The starting design is an antibody Fv, with a heavy chain (HC) and a light chain (LC), set against a DUF2283 domain-containing protein from Anaerobutyricum hallii. None of these binders has been made or tested, and all structures and binding effects are predictions.

Target: MIQVKNYSYYYDKKYDDLLITFNARIPTYSDEVHNNIYLIYSEEDDSVIGTQIMYFKKRSLETLKKYLPRFLFDTVEELKLEVE

Starting design: VH: EVQLQESGPSLVKPSQTLSLTCSVTGDSLDNYPWSWIRKFPGNKLEYMGYIVNERVIHYHPSLKSRISITRDTSKNQYYLQLNSVTTEDTATYYCARRTSAYWGQGTSVTVSS VL: DIVLTQSPATLSVTPGDSVSLSCRASQSISNRLHWYQQKSHESPRLLIKYATTLESGIPSRFSGSGSGTDFTLSINSVETEDFGMYFCQQNYNQSLTFGGGTKLEIK

Predicted starting complex, target first:
Amino acid sequence: MIQVKNYSYYYDKKYDDLLITFNARIPTYSDEVHNNIYLIYSEEDDSVIGTQIMYFKKRSLETLKKYLPRFLFDTVEELKLEVE
Amino acid sequence: EVQLQESGPSLVKPSQTLSLTCSVTGDSLDNYPWSWIRKFPGNKLEYMGYIVNERVIHYHPSLKSRISITRDTSKNQYYLQLNSVTTEDTATYYCARRTSAYWGQGTSVTVSS
Amino acid sequence: DIVLTQSPATLSVTPGDSVSLSCRASQSISNRLHWYQQKSHESPRLLIKYATTLESGIPSRFSGSGSGTDFTLSINSVETEDFGMYFCQQNYNQSLTFGGGTKLEIK
Repeated sequence: MIQVKNYSYYYDKKYDDLLITFNARIPTYSDEVHNNIYLIYSEEDDSVIGTQIMYFKKRSLETLKKYLPRFLFDTVEELKLEVE
Repeated sequence: EVQLQESGPSLVKPSQTLSLTCSVTGDSLDNYPWSWIRKFPGNKLEYMGYIVNERVIHYHPSLKSRISITRDTSKNQYYLQLNSVTTEDTATYYCARRTSAYWGQGTSVTVSS
Repeated sequence: DIVLTQSPATLSVTPGDSVSLSCRASQSISNRLHWYQQKSHESPRLLIKYATTLESGIPSRFSGSGSGTDFTLSINSVETEDFGMYFCQQNYNQSLTFGGGTKLEIK
């Protein structure tokens, strides 16, 4: 099943820091699931609604696939090619 | 509608491994953390742990040496394994979405010779 | 571990009474405190999430208050269906924990 999802992202070129959110209008909390990789959760229902990845371009896709839910990994894979 | 259902043995002998399955319908495992919780005789609840994905799993510290939570997204199921059980592991075991209204019905497990 | 201490352990009341159940955290957990009800032979039922937010389908006689370390579940005019166990639970960190429970029983 293929889903089209609305998301926002911000990439800080200076620090190589990527932030992705699928619902930026609700309160969230985060959990560091691997060194400098965070999952972002909705306070509303604990769903995974984003990620923050530091040192984004220096990380392998193999590492990112291990720690991210599939829908986030698919988005991150696309962004690896698009951000400078 | 989200539904969770536990399955597995109701009787396990001491020193064996307790293995339980949670079957989930109405949600994808990928979208939420999924939990195992147990209730002891005497009405005490223990949060055993939760799984986000194959690499991101959190366990109660007292169980960390003997617990394993895994999942199979193709079957939309997640699993509990508890090794080296004793009679103190006798409890009703629940699967649940993390901090949510969605719980399974519970399955009673007795550890006895 | 964040320890949640519930009091009283048992609360005996007559239907129609209004009651308050206490949950105290061993450290500040902001609003990350949730309340569950469990009746005999049933799964736990979420009543209140994030200290004060009433879960959909829960009667308005239930309410929650507090933040930080001290939290209260209030039941305004207890009904016979409300008797059972009440648990608080925190998700402030990765080590989710439950309180020891309060038994609400008929006097």

Numbering is sequential along each chain. Binder residues carry HC or LC, and the rest are the target's.

HC CDR2 rests against a helix carrying Lys66 and Tyr67, while HC CDR1 lies along Tyr41, Ser47 and Val48. HC CDR3 and the light chain meet the strand residue Tyr29 and an acidic loop running from Glu43 to Asp46. Each mutant is compared with the parent, the best design so far.

LC Y50K, in CDR2, lowers predicted affinity. LC Tyr50 packs against Glu43 and hydrogen-bonds to its backbone and to Asp46. Lysine might seem a natural partner for these acids, but the mutant has no reliable pose, hinting that charge cannot replace the ring and its hydroxyl.

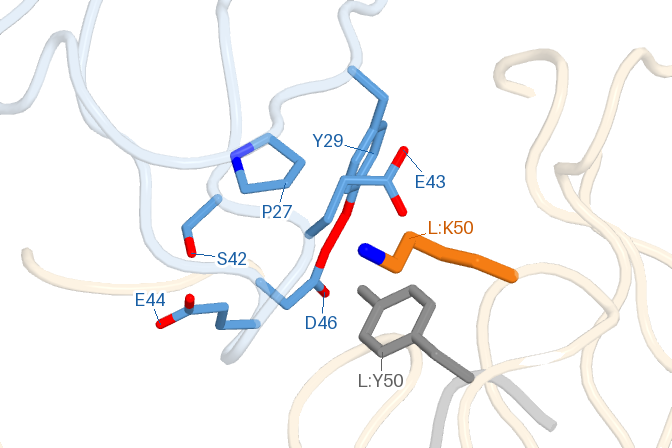
LC Y50K near Tyr29, Glu43 and Asp46, with the old side chain in gray, the new one in orange and target residues in blue. The close-ups each come from a single predicted structure, whose polar contacts are dashed; the text counts only contacts that most of the models share.

Predicted affinity is also lower with HC R98V, in CDR3. The arginine hydrogen-bonds to Tyr29, which a short, nonpolar valine side chain cannot do. The mutant's placement is uncertain, so that explanation is an inference.

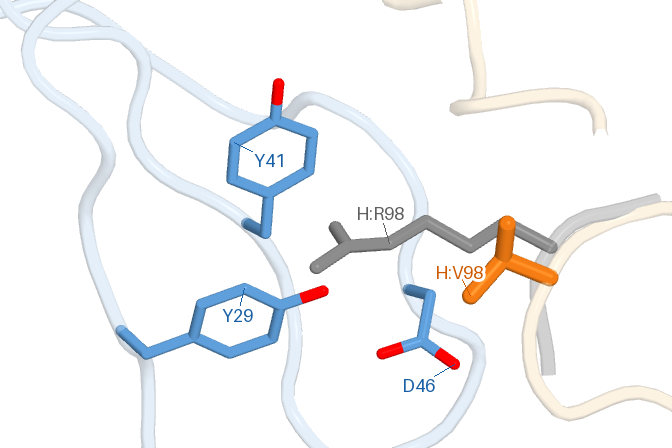
HC R98V beside Tyr29, Tyr41 and Asp46.

LC N91L, in CDR3, brings predicted affinity down. LC Asn91 hydrogen-bonds to Asp46, and leucine offers similar bulk without the amide. No dependable pose emerges, but a greasy group is probably a poor neighbor for this carboxylate.

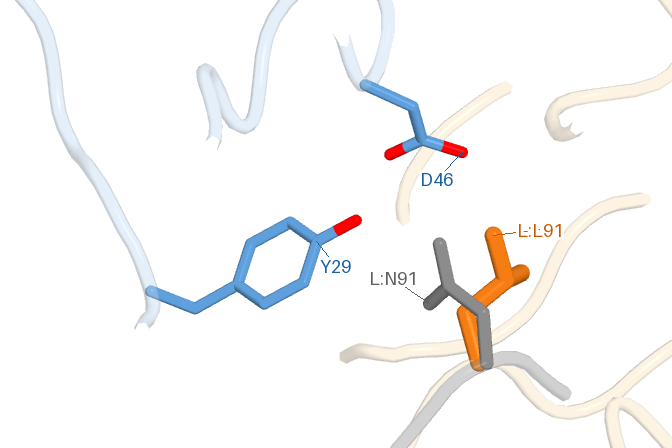
LC N91L, overlaid on the parent's pose, with Tyr29 and Asp46.

In CDR1, LC R32M gives lower predicted affinity. LC Arg32 packs against Tyr29. Methionine is also long and flexible, yet the complex cannot be modelled with confidence, suggesting that the charged tip matters.

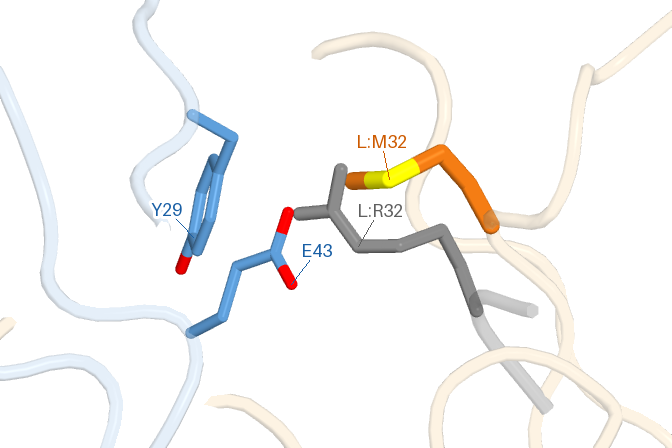
LC R32M next to Tyr29 and Glu43.

An aromatic swap there, LC R32Y, is lower in predicted affinity too. Tyrosine could in principle stack on Tyr29, but it also removes the charge, and no trustworthy pose supports such stacking.

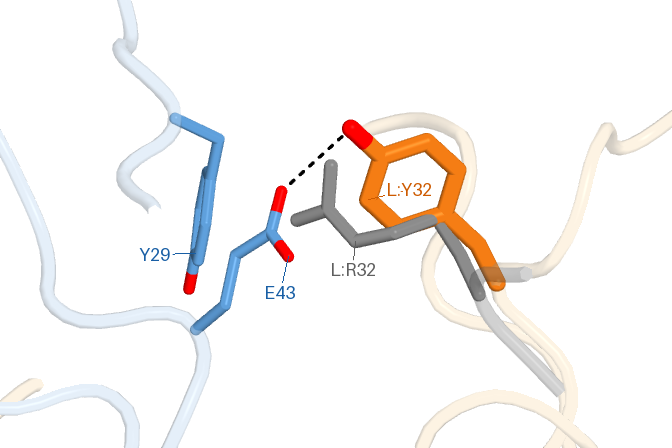
LC R32Y with Tyr29 and Glu43.

With HC T99P, predicted affinity falls. This CDR3 threonine hydrogen-bonds to Asp46. Proline has neither a hydroxyl nor a backbone NH to donate, a plausible cause, though the mutant's position is unresolved.

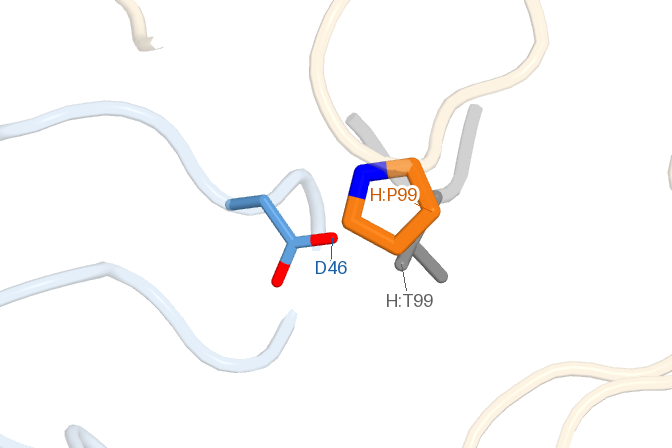
HC T99P beside Asp46.

HC V52T, in CDR2, lowers predicted affinity. The valine only grazes Leu39, Tyr41 and Val48, and threonine puts a hydroxyl near these largely nonpolar side chains. With such faint contacts and no firm pose for the mutant, the cause is unclear.

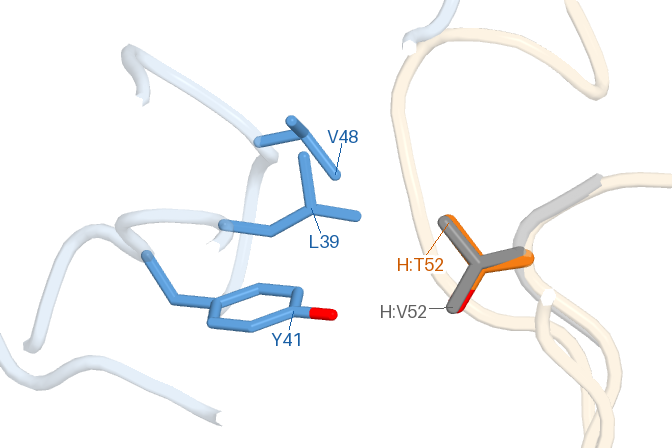
HC V52T near Leu39, Tyr41 and Val48.

Predicted affinity drops for HC T99R. Arginine could pair with Asp46, but the mutant does not dock convincingly. Taken with the proline result, this suggests that the site suits a compact hydrogen-bond donor.

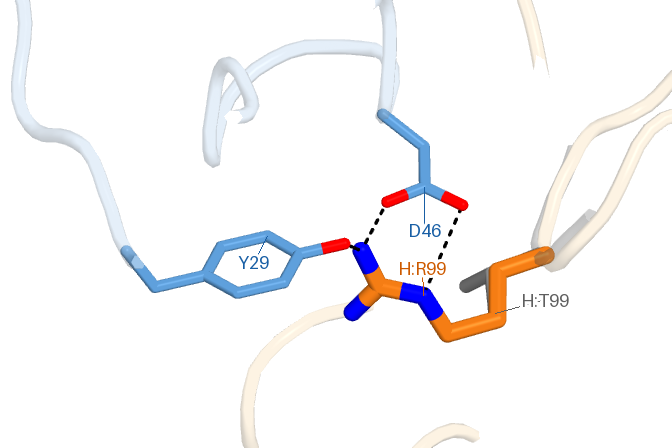
HC T99R with Tyr29 and Asp46.

The CDR1 swap HC Y32N has lower predicted affinity. HC Tyr32 lies against Ser47, and asparagine would cover less of that loop. Lost packing is a reasonable guess, since the new pose is uncertain.

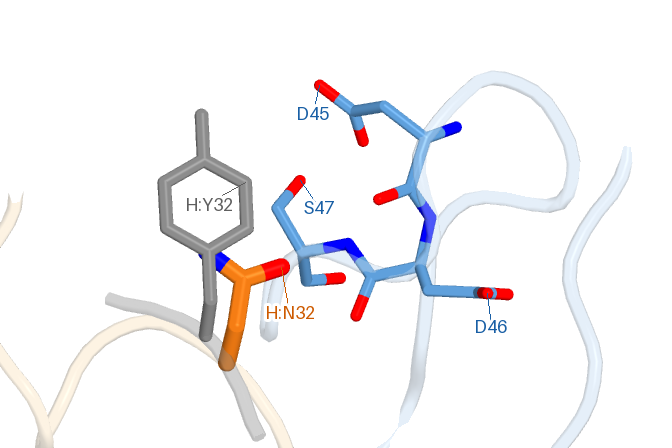
HC Y32N alongside Asp45, Asp46 and Ser47.

For HC V56L, in CDR2, predicted affinity is lower. The valine packs against Val33 and Tyr67. Leucine is also hydrophobic but longer, so it may crowd the spot, although there is no credible pose to check.

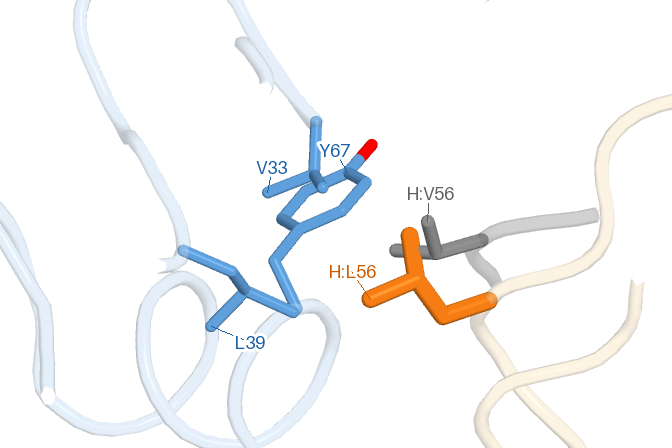
HC V56L among Val33, Leu39 and Tyr67.

Next door, HC R55N gives far higher predicted affinity and becomes the parent. The arginine packs against Lys66 and Tyr67, but holds its positive charge close to the lysine's. Asparagine keeps the packing, removes the likely repulsion and hydrogen-bonds to the Lys66 backbone.

The wider interface shifts too. HC Asn31 now packs on Phe71, HC Pro33 packs on Asp46, and HC Tyr50 hydrogen-bonds to Asp31. Meanwhile, hydrogen bonds disappear from HC Asn53 to the Tyr67 backbone, HC Arg98 to Tyr29, and LC Tyr50 to the Glu43 backbone.

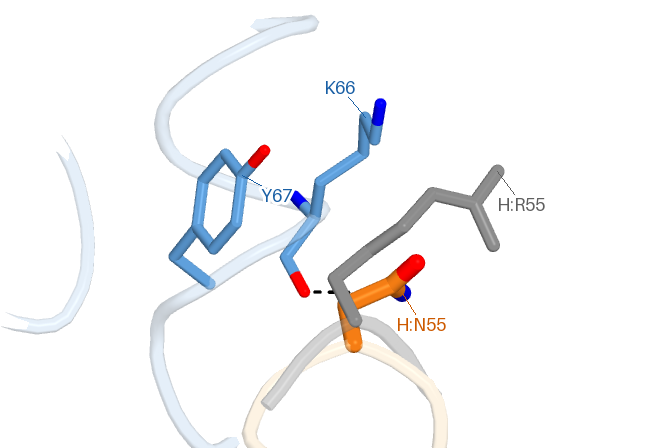
HC R55N beside Lys66 and Tyr67.

On this new parent, LC Y50K again lowers predicted affinity. The tyrosine packs against Glu43, and lysine keeps that contact while adding a salt bridge to it. The contacts alone do not explain the drop, but an exposed ion pair may be worth less than a broad, rigid ring.

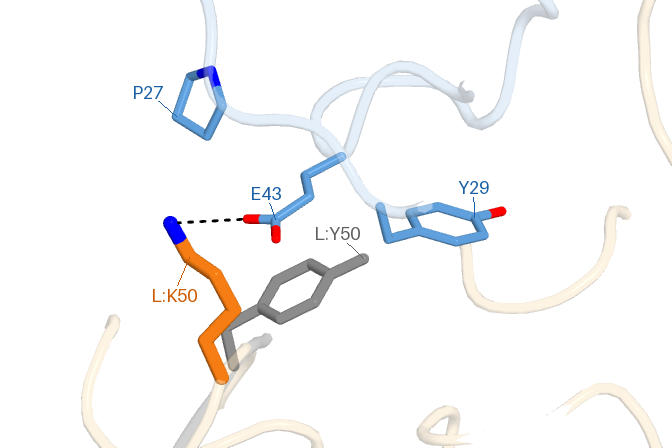
LC Y50K with Pro27, Tyr29 and Glu43.

HC P33K, in CDR1, comes out lower in predicted affinity. Proline packs against Tyr41 and Asp46, whereas lysine keeps Tyr41 and forms a salt bridge with Asp31. Elsewhere, HC Tyr50 loses its hydrogen bond to Asp31, HC Arg97 loses its bond to the Asp45 backbone, and HC Arg98 comes off Tyr29. The new pair apparently costs more than it brings.

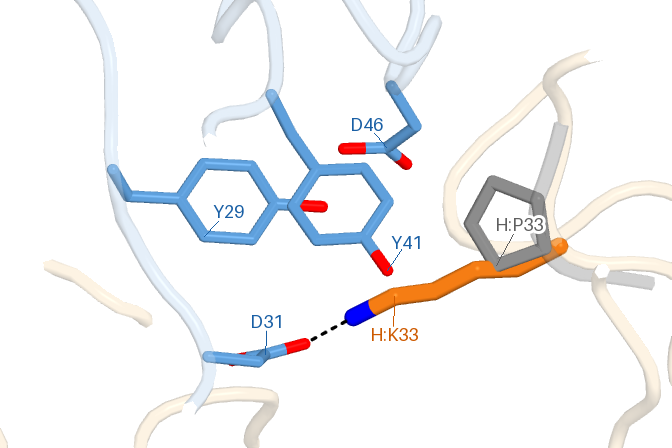
HC P33K among Tyr29, Asp31, Tyr41 and Asp46.

Predicted affinity is far lower with LC R32I. In this parent, LC Arg32 both packs on Tyr29 and forms a salt bridge with Glu43. Isoleucine lacks the reach and charge for that double role, which may be why the mutant finds no convincing placement.

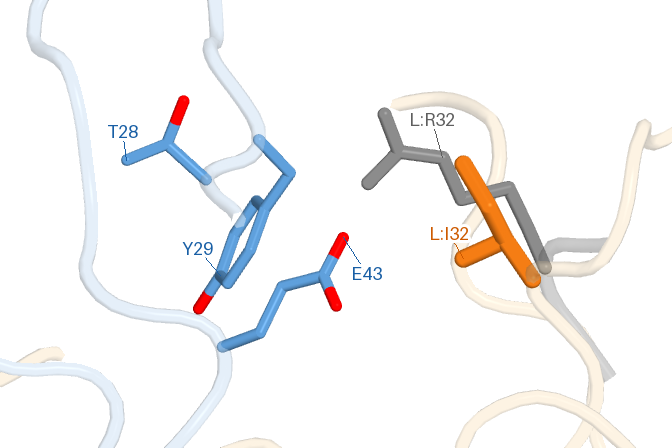
LC R32I near Thr28, Tyr29 and Glu43.

HC N55D sends predicted affinity far lower. Although its charge should complement Lys66, aspartate merely packs against it, giving up both the backbone hydrogen bond and the Tyr67 contact. With arginine also behind asparagine, this position seems to prefer a neutral side chain to either charge.

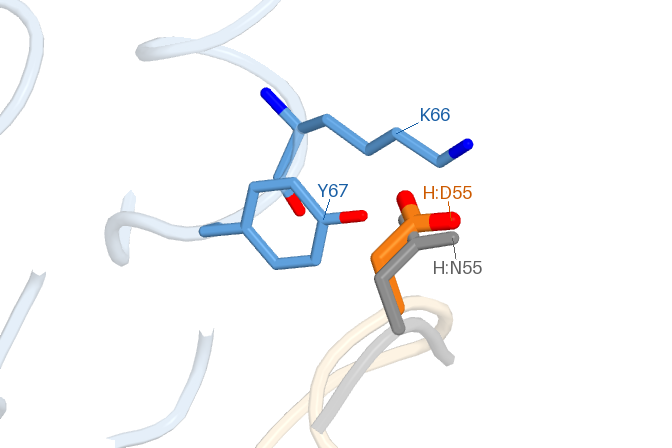
HC N55D with Lys66 and Tyr67.

HC N53L, in CDR2, raises predicted affinity and is carried forward as the parent. The asparagine only brushes Lys66 and Tyr67, while leucine packs against Tyr67, Leu68 and Pro69. Covering this nonpolar patch at the helix's end appears to outweigh the accompanying loss of HC Asn55's hydrogen bond to the Lys66 backbone.

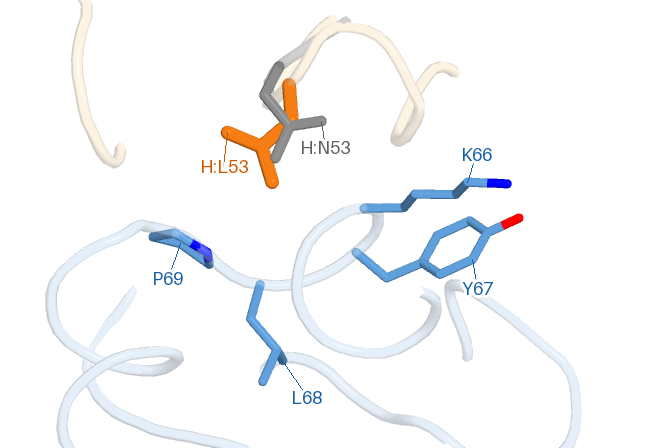
HC N53L beside Lys66, Tyr67, Leu68 and Pro69.

LC R32W leaves predicted affinity lower. Tryptophan packs against both Tyr29 and Glu43, but cannot form the arginine's salt bridge. Like methionine, tyrosine and isoleucine, it suggests that packing is no substitute for charge here.

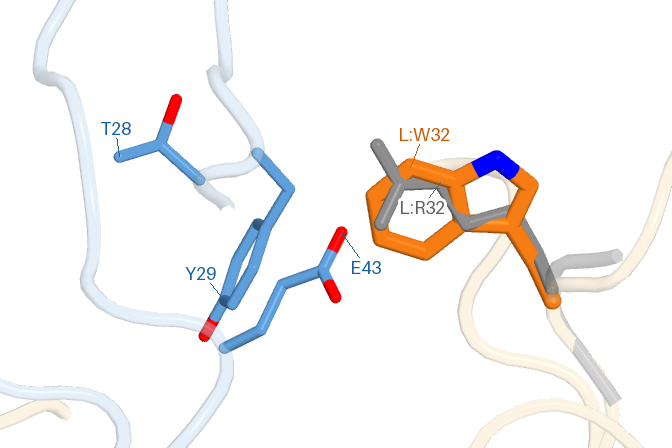
LC R32W with Thr28, Tyr29 and Glu43.

The best design overall is HC N53L+R55N, with a confidently modelled interface and far higher predicted affinity than the start.

Final design: VH: EVQLQESGPSLVKPSQTLSLTCSVTGDSLDNYPWSWIRKFPGNKLEYMGYIVLENVIHYHPSLKSRISITRDTSKNQYYLQLNSVTTEDTATYYCARRTSAYWGQGTSVTVSS VL: DIVLTQSPATLSVTPGDSVSLSCRASQSISNRLHWYQQKSHESPRLLIKYATTLESGIPSRFSGSGSGTDFTLSINSVETEDFGMYFCQQNYNQSLTFGGGTKLEIK

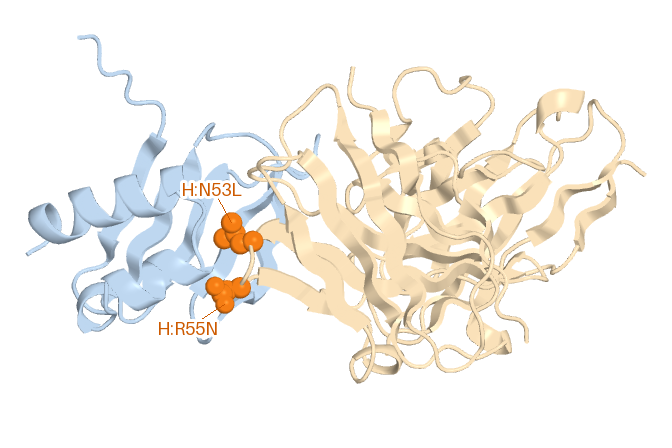
The final complex, with the target in pale blue, the binder in pale orange and the side chains from HC N53L+R55N as orange spheres.

Around the helix, the predictions favor uncharged side chains that fit closely: leucine at HC 53 over Tyr67, Leu68 and Pro69, asparagine at HC 55 beside Lys66, and valine at HC 56 against Val33 and Tyr67. Nearby, they favor keeping HC Val52, HC Pro33 on Tyr41, and the ring of HC Tyr32 along Asp45 to Ser47.

Across the strand and acidic loop, they favor arginines that both pack and pair. LC Arg32 links Tyr29 with Glu43, and HC Arg98 links Tyr29 with Asp31. Asp46 is best served by compact donors, with HC Thr99 and the HC Ser100 backbone bonding to it in the final model and asparagine preferred to leucine at LC 91. LC 50 does better with tyrosine against Glu43.

The predictions argue against either charge at HC 55, a longer side chain at HC 56, and nonpolar replacements for the arginines at Tyr29. They also discourage adding lysine or arginine simply because an acid is close, since even a salt bridge that forms in the model can come with lower predicted affinity.